Mutating a helical minibinder against an Aeropyrum prenyl diphosphate synthase

A tyrosine flanked by arginines marked the binding site on the target, tritrans,polycis-undecaprenyl-diphosphate synthase (geranylgeranyl-diphosphate specific) from Aeropyrum. All structures and outcomes here came from comparing computed predictions, and none was measured.

Target sequence: MGQPRAIGIIPDGNRRWASLRGENLYIAYYTGYRNVKRILTYIRDFYPAIRSVYLYVLSRDNCSKRSRAELSILYRIMRRSIERDIAEIEKGGASLVIVGDINHPNLPDNIRESLAPYHFDMYLKKGSLPDGRRVVAGLCYDPFWEIEHYTPKTLPSRLLDEIDLVIRTGGEKRLSSFFPLLTRYAELYFIDKLWPDFTREDLDRAVQWFSTRRRPMGR

Starting binder, 69 residues: MTEEERKEYKEILKGMIEVVDKYVDAVEDEMEKLVDNGTENSYSTDFFDIERVYLQSILNALRDLLKKL

Folding the sequences together gives this model.
């Protein structure tokens, strides 16, 4: 029984966390962002066998349908932190890979420009994906957009690691179009906790649960 | 409006946007410090969020006006 080599994280529940606590959305999204960093650092330090961590930052549907006010909060948090976050990922021996429609008209130009060097298309143009560990961020991601934007040989879902374990917080028991071609064989770990409340111990439980799934009941 | 006047107004709006954006950053810095230090609560963060929302609405209006030029 081994640890997963690739984990997907759907960090859901930030808006509900705000509502239940009487908190504004800026604080909720910033708290959720801090928790992403804490969990990524923990994976780096305590799960070195995990080659890839996939994060569902924003679906393409979210990019199109969420209010200007809500999107501005997310994009301002990103703008304020993005250069430092990239430097921290690289210092930790990993590479950032952005997958999604960063040319979406609702994505601010400054965010697009900061992320473009790390977009999957740039790596494809250079002829290779980064070696070693990866943090893969789904930003304005949609599987139909992926299929329409790439050829069968150049799909991100063809060339990136298959996901072994998906962790979704927030109580919903669905993938919401999170990399469906990479999650075909993934073990799915759904928990009711909201993302700001997700702990390192919760991650440990999910990984331990995964190690028991190699021979599911009835095999 | 002449093209020269349009160019001048665009530069004025860009300058205003830069200033208002800096004020939004300052409010966001204070809110983030509260989270970072573990001293947030609904009353203190509501005060800063009211200011943030107000400044952001000004910023959005300036950006929308710039797009029209």
């Amino acid at each position: 029984m081994g640890q997963p080599r690739a984990i997907g994280i759907i960090p859901d529940g930030n808006r509900r966390w705000a509502s239940l606590r009487g908190e504004n959305l800026y604080i909720a999204y910033y708290t959720g962002y801090r928790n992403v960093k804490r969990i990524l650092t923990y994976i780096r330090d305590f799960y070195p066998a995990i080659r890839s961590v996939y994060l569902y930052v924003l679906s393409r549907d979210n990019c199109s349908k969420r209010s200007r006010a809500e999107l501005s909060i997310l994009y301002r948090i990103m703008r304020r932190s993005i250069e430092r976050d990239i430097a921290e990922i690289e210092k930790g021996g990993a590479s950032l890979v952005i997958v999604g429609d960063i040319n979406h008209p609702n994505l601010p130009d400054n965010i697009r420009e900061s992320l473009a060097p790390y977009h999957f298309d740039m790596y494809l143009k250079k002829g290779s994906l980064p070696d070693g560990r990866r943090v893969v961020a789904g930003l304005c991601y949609d599987p139909f957009w992926e299929i329409e934007h790439y050829t069968p040989k150049t799909l991100p879902s063809r060339l990136l690691d298959e996901i072994d374990l998906v962790i979704r917080t927030g109580g919903e028991k669905r993938l919401s179009s999170f990399f469906p071609l990479l999650t075909r064989y993934a073990e799915l770990y759904f928990i009711d906790k909201l993302w700001p409340d997700f702990t390192r111990e919760d991650l440990d439980r999910a990984v331990q649960w995964f190690s028991t799934r190699r021979r599911p009941m009835g095999r | 409006m002449t093209e020269e006047e349009r160019k001048e107004y665009k530069e004025i709006l860009k300058g205003m946007i830069e200033v208002v954006d800096k004020y939004v950053d300052a409010v966001e810095d204070e809110m983030e410090k509260l989270v970072d230090n573990g001293t947030e609560n609904s009353y203190s963060t509501d005060f800063f969020d009211i200011e943030r929302v107000y400044l952001q609405s000004i910023l959005n209006a300036l950006r929308d006006l710039l797009k029209k030029l």

That tyrosine, target Tyr26, touched both binder helices. The first helix presented acidic side chains to target Arg34, Arg76, Arg79 and Arg80. The second ran from the target's Gly22 to Asn24 loop across to its Arg68. Each trial mutated the template, meaning the best design so far.

Trial 1. Glu32 to Tyr and Asp49 to Glu were tried together, and predicted binding dropped sharply. Tyr32 kept a hydrogen bond to target Tyr26 and packed against nearby arginines, but could not replace the salt bridge to target Arg80. Glu49 still lay against target Asn24. Either the lost charge or the longer acid could have been responsible, and neither was kept.

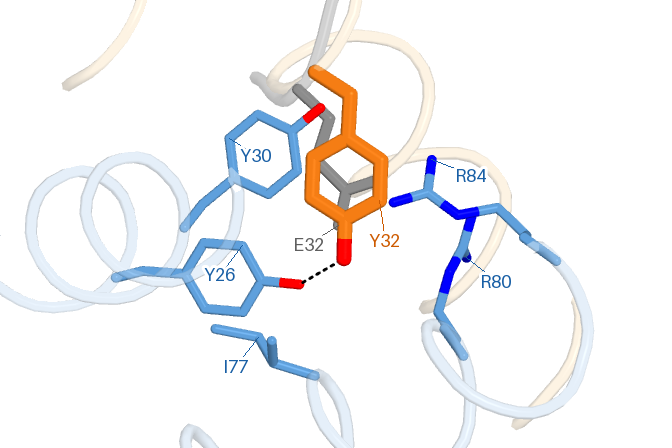
Glu32 to Tyr, with the old side chain gray, the new one orange, and target Tyr26, Tyr30, Ile77, Arg80 and Arg84 blue. Dashes in these pictures mark polar contacts in a single prediction; the description keeps to bonds found in a majority of the models.

Trial 2. Glu28 to Asp probably left the binder holding less tightly, by the model's estimate. Glutamate had formed salt bridges with target Arg76 and Arg80, whereas aspartate paired only with the former. Being one carbon shorter, it apparently could not span both. The template kept Glu28.

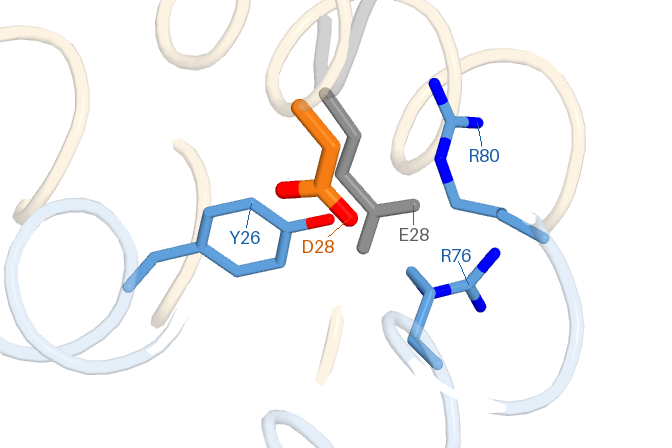
Glu28 to Asp beside target Tyr26, Arg76 and Arg80.

Trial 3. The binder bearing Glu28 to Asp and Asp46 to Asn was predicted to engage the target less tightly than the template did. Asp28 again missed target Arg80, while position 46, which had grazed the target loop, made no lasting contact. The shortened acid seemed sufficient to explain the decline, and the pair was discarded.

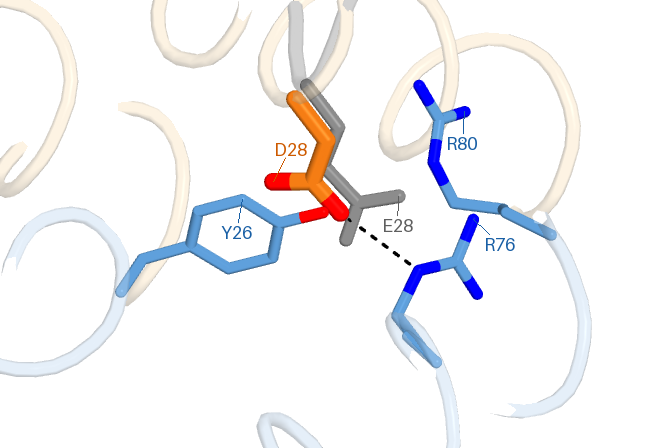
Glu28 to Asp in the double mutant, with target Tyr26, Arg76 and Arg80.

Trial 4. When Asp36 to Phe was tried, modelled binding fell steeply. Aspartate had made a hydrogen bond to target Tyr30 and a salt bridge to target Arg34, neither of which a phenyl ring could supply. The variant could not be placed reliably on the target, so this explanation remained an inference. Asp36 stayed.

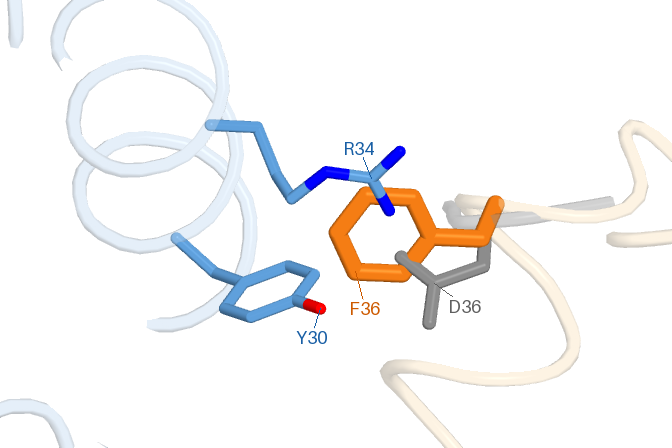
Asp36 to Phe, overlaid on the template's pose, with target Tyr30 and Arg34.

Trial 5. Ser42 to Pro probably tightened binding, according to the prediction. Serine had made no consistent contact, but proline rested against target Gly22. Its ring may have suited the exposed backbone of the loop, and proline is generally well tolerated at the start of a helix, where this one sat. The variant became the template.

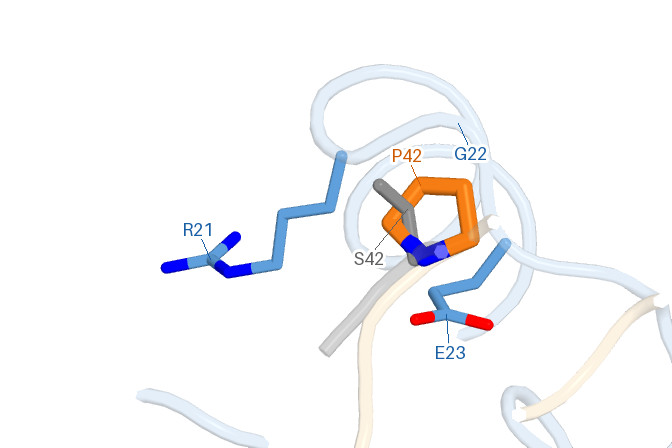
Ser42 to Pro beside target Arg21, Gly22 and Glu23.

Trial 6. With Asp49 to Val, the binder was expected to engage the target far less tightly than the template did. Valine still touched target Asn24, but binder Thr45 lost its hydrogen bond to target Glu23, and binder Arg52 now lay near the like charge of target Arg76. Removing the acid may have unsettled this polar stretch of the second helix, and Asp49 was retained.

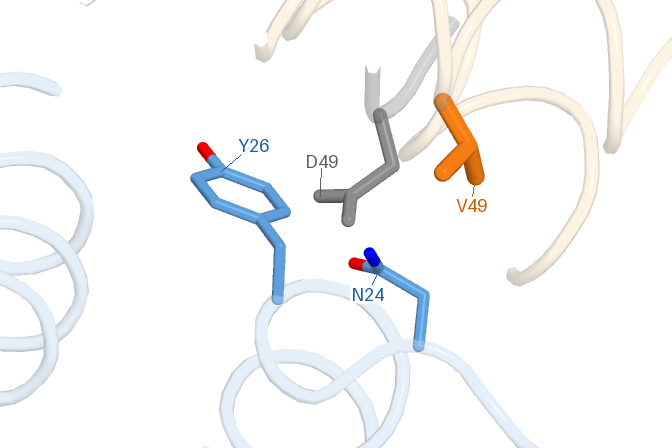
Asp49 to Val with target Asn24 and Tyr26.

Trial 7. Val24 to Leu was tried with Asp46 to Asn, and computed binding rose. Leucine, in the first helix, lay against target Arg76 as valine had. Where Asp46 had made no stable contact, Asn46 formed hydrogen bonds to the backbone of target Gly22 and Asn24 and to the latter's side chain. Fuller packing or the amide's ability to donate hydrogen bonds could have helped, but the trial did not separate them. Both mutations joined Pro42 in the template.

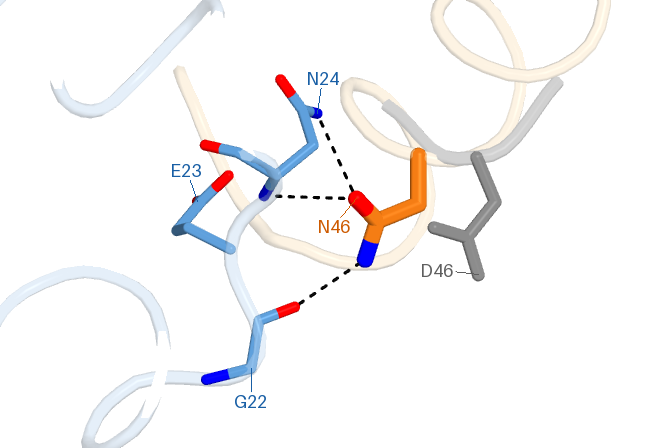
Asp46 to Asn beside target Gly22, Glu23 and Asn24.

Trial 8. Asn41 to Gln with Asp64 to Asn probably loosened binding, as modelled. Position 41, in the binder's loop, only brushed target Glu23 in either form. Asn64 gave up the salt bridge to target Arg68, and binder Gln56 and Asn60 lost their respective contacts with target Ser72 and Arg68. The missing charge seemed the likelier cause, although it was not tested alone. Neither mutation was kept.

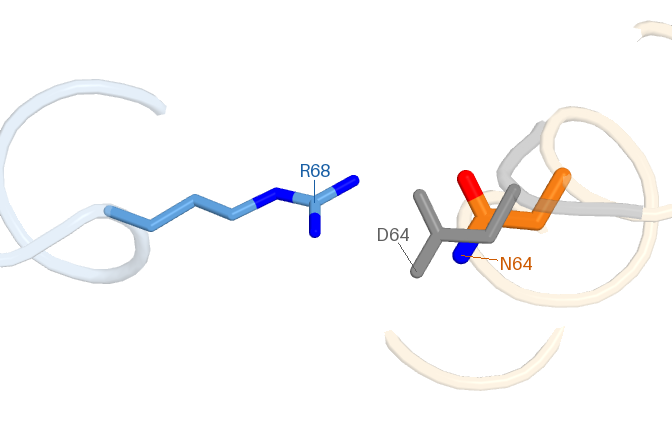
Asp64 to Asn with target Arg68.

Trial 9. The binder carrying Gln56 to Arg had a weaker predicted hold than the template. This second-helix side chain exchanged its contact with target Ser72 for one with target Ala69. A longer, positive residue plausibly suited the arginine-rich surface poorly, and Gln56 remained.

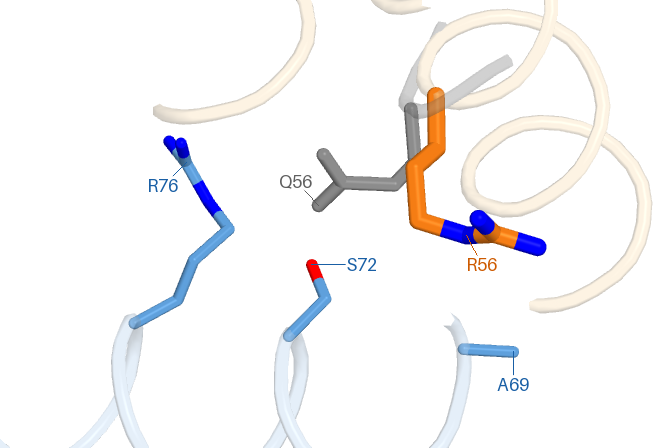
Gln56 to Arg with target Ala69, Ser72 and Arg76.

Trial 10. Leu24 to Phe was tried, and binding dropped in the model. Both side chains leaned on target Arg76. Farther away, binder Asn46 lost its hydrogen bond to the backbone of target Asn24, while binder Thr45 gained packing against target Glu23. The bulky ring may have shifted the binder, though the local contacts gave no clear explanation. Leu24 stayed.

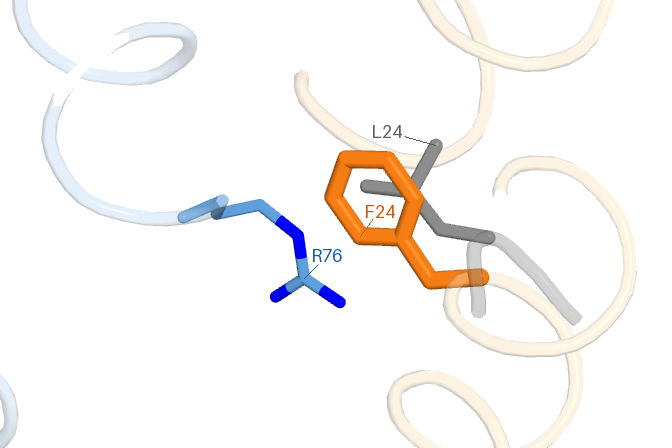
Leu24 to Phe beside target Arg76.

Trial 11. Asn46 to Gln probably left binding about as tight as before, by prediction. The longer amide lost all of asparagine's hydrogen bonds to the target loop and found no steady replacement. Those bonds therefore seemed to add little, hinting that Leu24 had mattered in trial 7. The template kept Asn46.

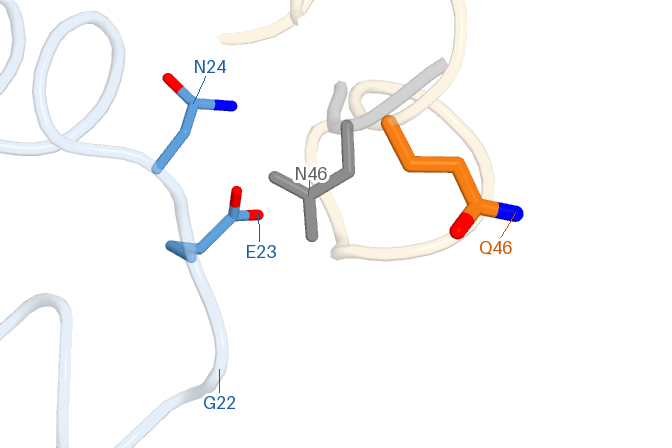
Asn46 to Gln with target Gly22, Glu23 and Asn24.

Trial 12. The binder bearing Glu32 to Gln and Asn60 to Ile was computed to engage far less tightly than the template did. Glu32 had touched target Tyr26 and Tyr30 and paired with target Arg80, while Asn60 had rested on target Arg68. The new complex was too uncertain for its contacts to be read. As in trial 1, suspicion fell on the lost charge at position 32, but a second mutation again prevented a verdict. Both were dropped.

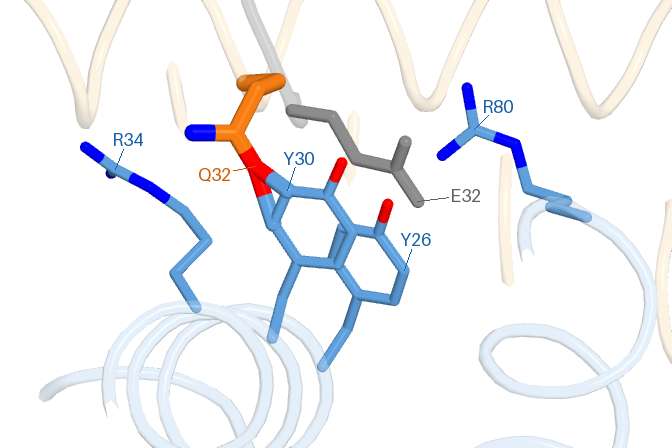
Glu32 to Gln with target Tyr26, Tyr30, Arg34 and Arg80.

Trial 13. Asn60 to Asp was tried, and predicted binding held steady. Aspartate preserved the packing against target Arg68 and added a salt bridge. That arginine already paired with binder Asp64, so a second acid perhaps had little to offer. The template was unchanged.

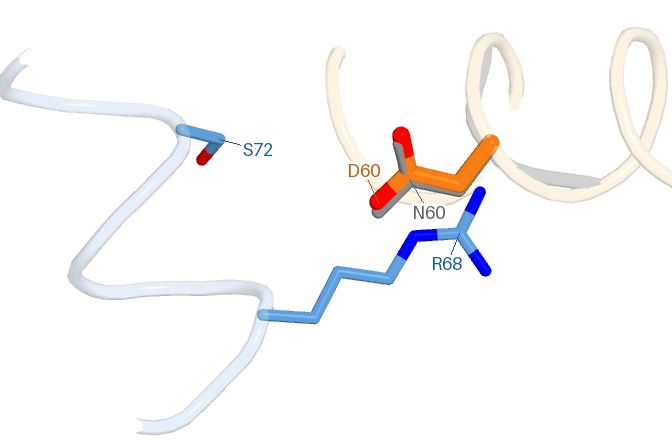
Asn60 to Asp beside target Arg68 and Ser72.

Trial 14. Arg52 to Thr probably weakened binding greatly, in the model's assessment. Arginine had stretched from the second helix to lie against target Tyr26 and Ile73, whereas threonine merely skimmed target Asn24. Among other rearrangements, binder Glu28 lost its salt bridge to target Arg80. The long side chain apparently supplied packing that new contacts elsewhere could not replace, and Arg52 was retained.

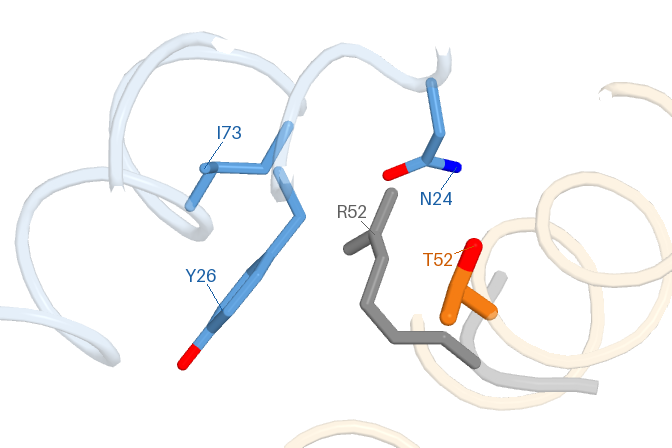
Arg52 to Thr with target Asn24, Tyr26 and Ile73.

Trial 15. The binder with Asp25 to Ser and Thr45 to Ser was predicted to engage about as tightly as the template did. Ser45 reproduced threonine's contacts with target Glu23, Asn24 and Ile27. Ser25 traded salt bridges to target Arg76, Arg79 and Arg80 for a hydrogen bond to the first of these. Neighbouring binder acids may have satisfied those arginines well enough. The template stood.

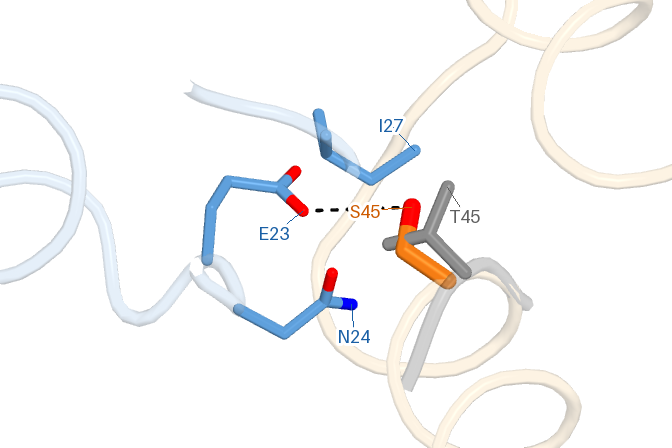
Thr45 to Ser with target Glu23, Asn24 and Ile27.

The best design was the one from trial 7, carrying Val24 to Leu, Ser42 to Pro and Asp46 to Asn. Its interface was modelled with confidence, and its predicted binding was far better than that of the starting binder.

Final sequence: MTEEERKEYKEILKGMIEVVDKYLDAVEDEMEKLVDNGTENPYSTNFFDIERVYLQSILNALRDLLKKL

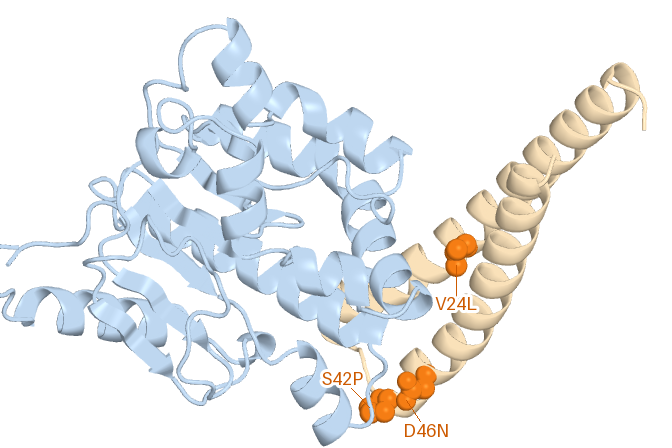
The final complex, with the target pale blue, the binder pale orange and the side chains that differ from the start as orange spheres.

For this target, the predictions favored a binder that packed around target Tyr26 and met the surrounding arginines with acids of suitable length. On the binder's first helix, that meant glutamate at 28, aspartate at 36 and probably glutamate at 32, with a medium-sized aliphatic residue, leucine, at 24. On the second, it meant proline at 42, aspartate at 49, the long arginine at 52, glutamine at 56 and probably an acid at 64.

The predictions disfavored shortening binder residue 28 or 52, aromatic rings at 24 or 36, valine at 49 and arginine at 56. Binder positions 25, 45, 46 and 60 tolerated certain polar replacements, so gaining or losing a salt bridge or hydrogen bond there was by itself a poor guide to predicted binding.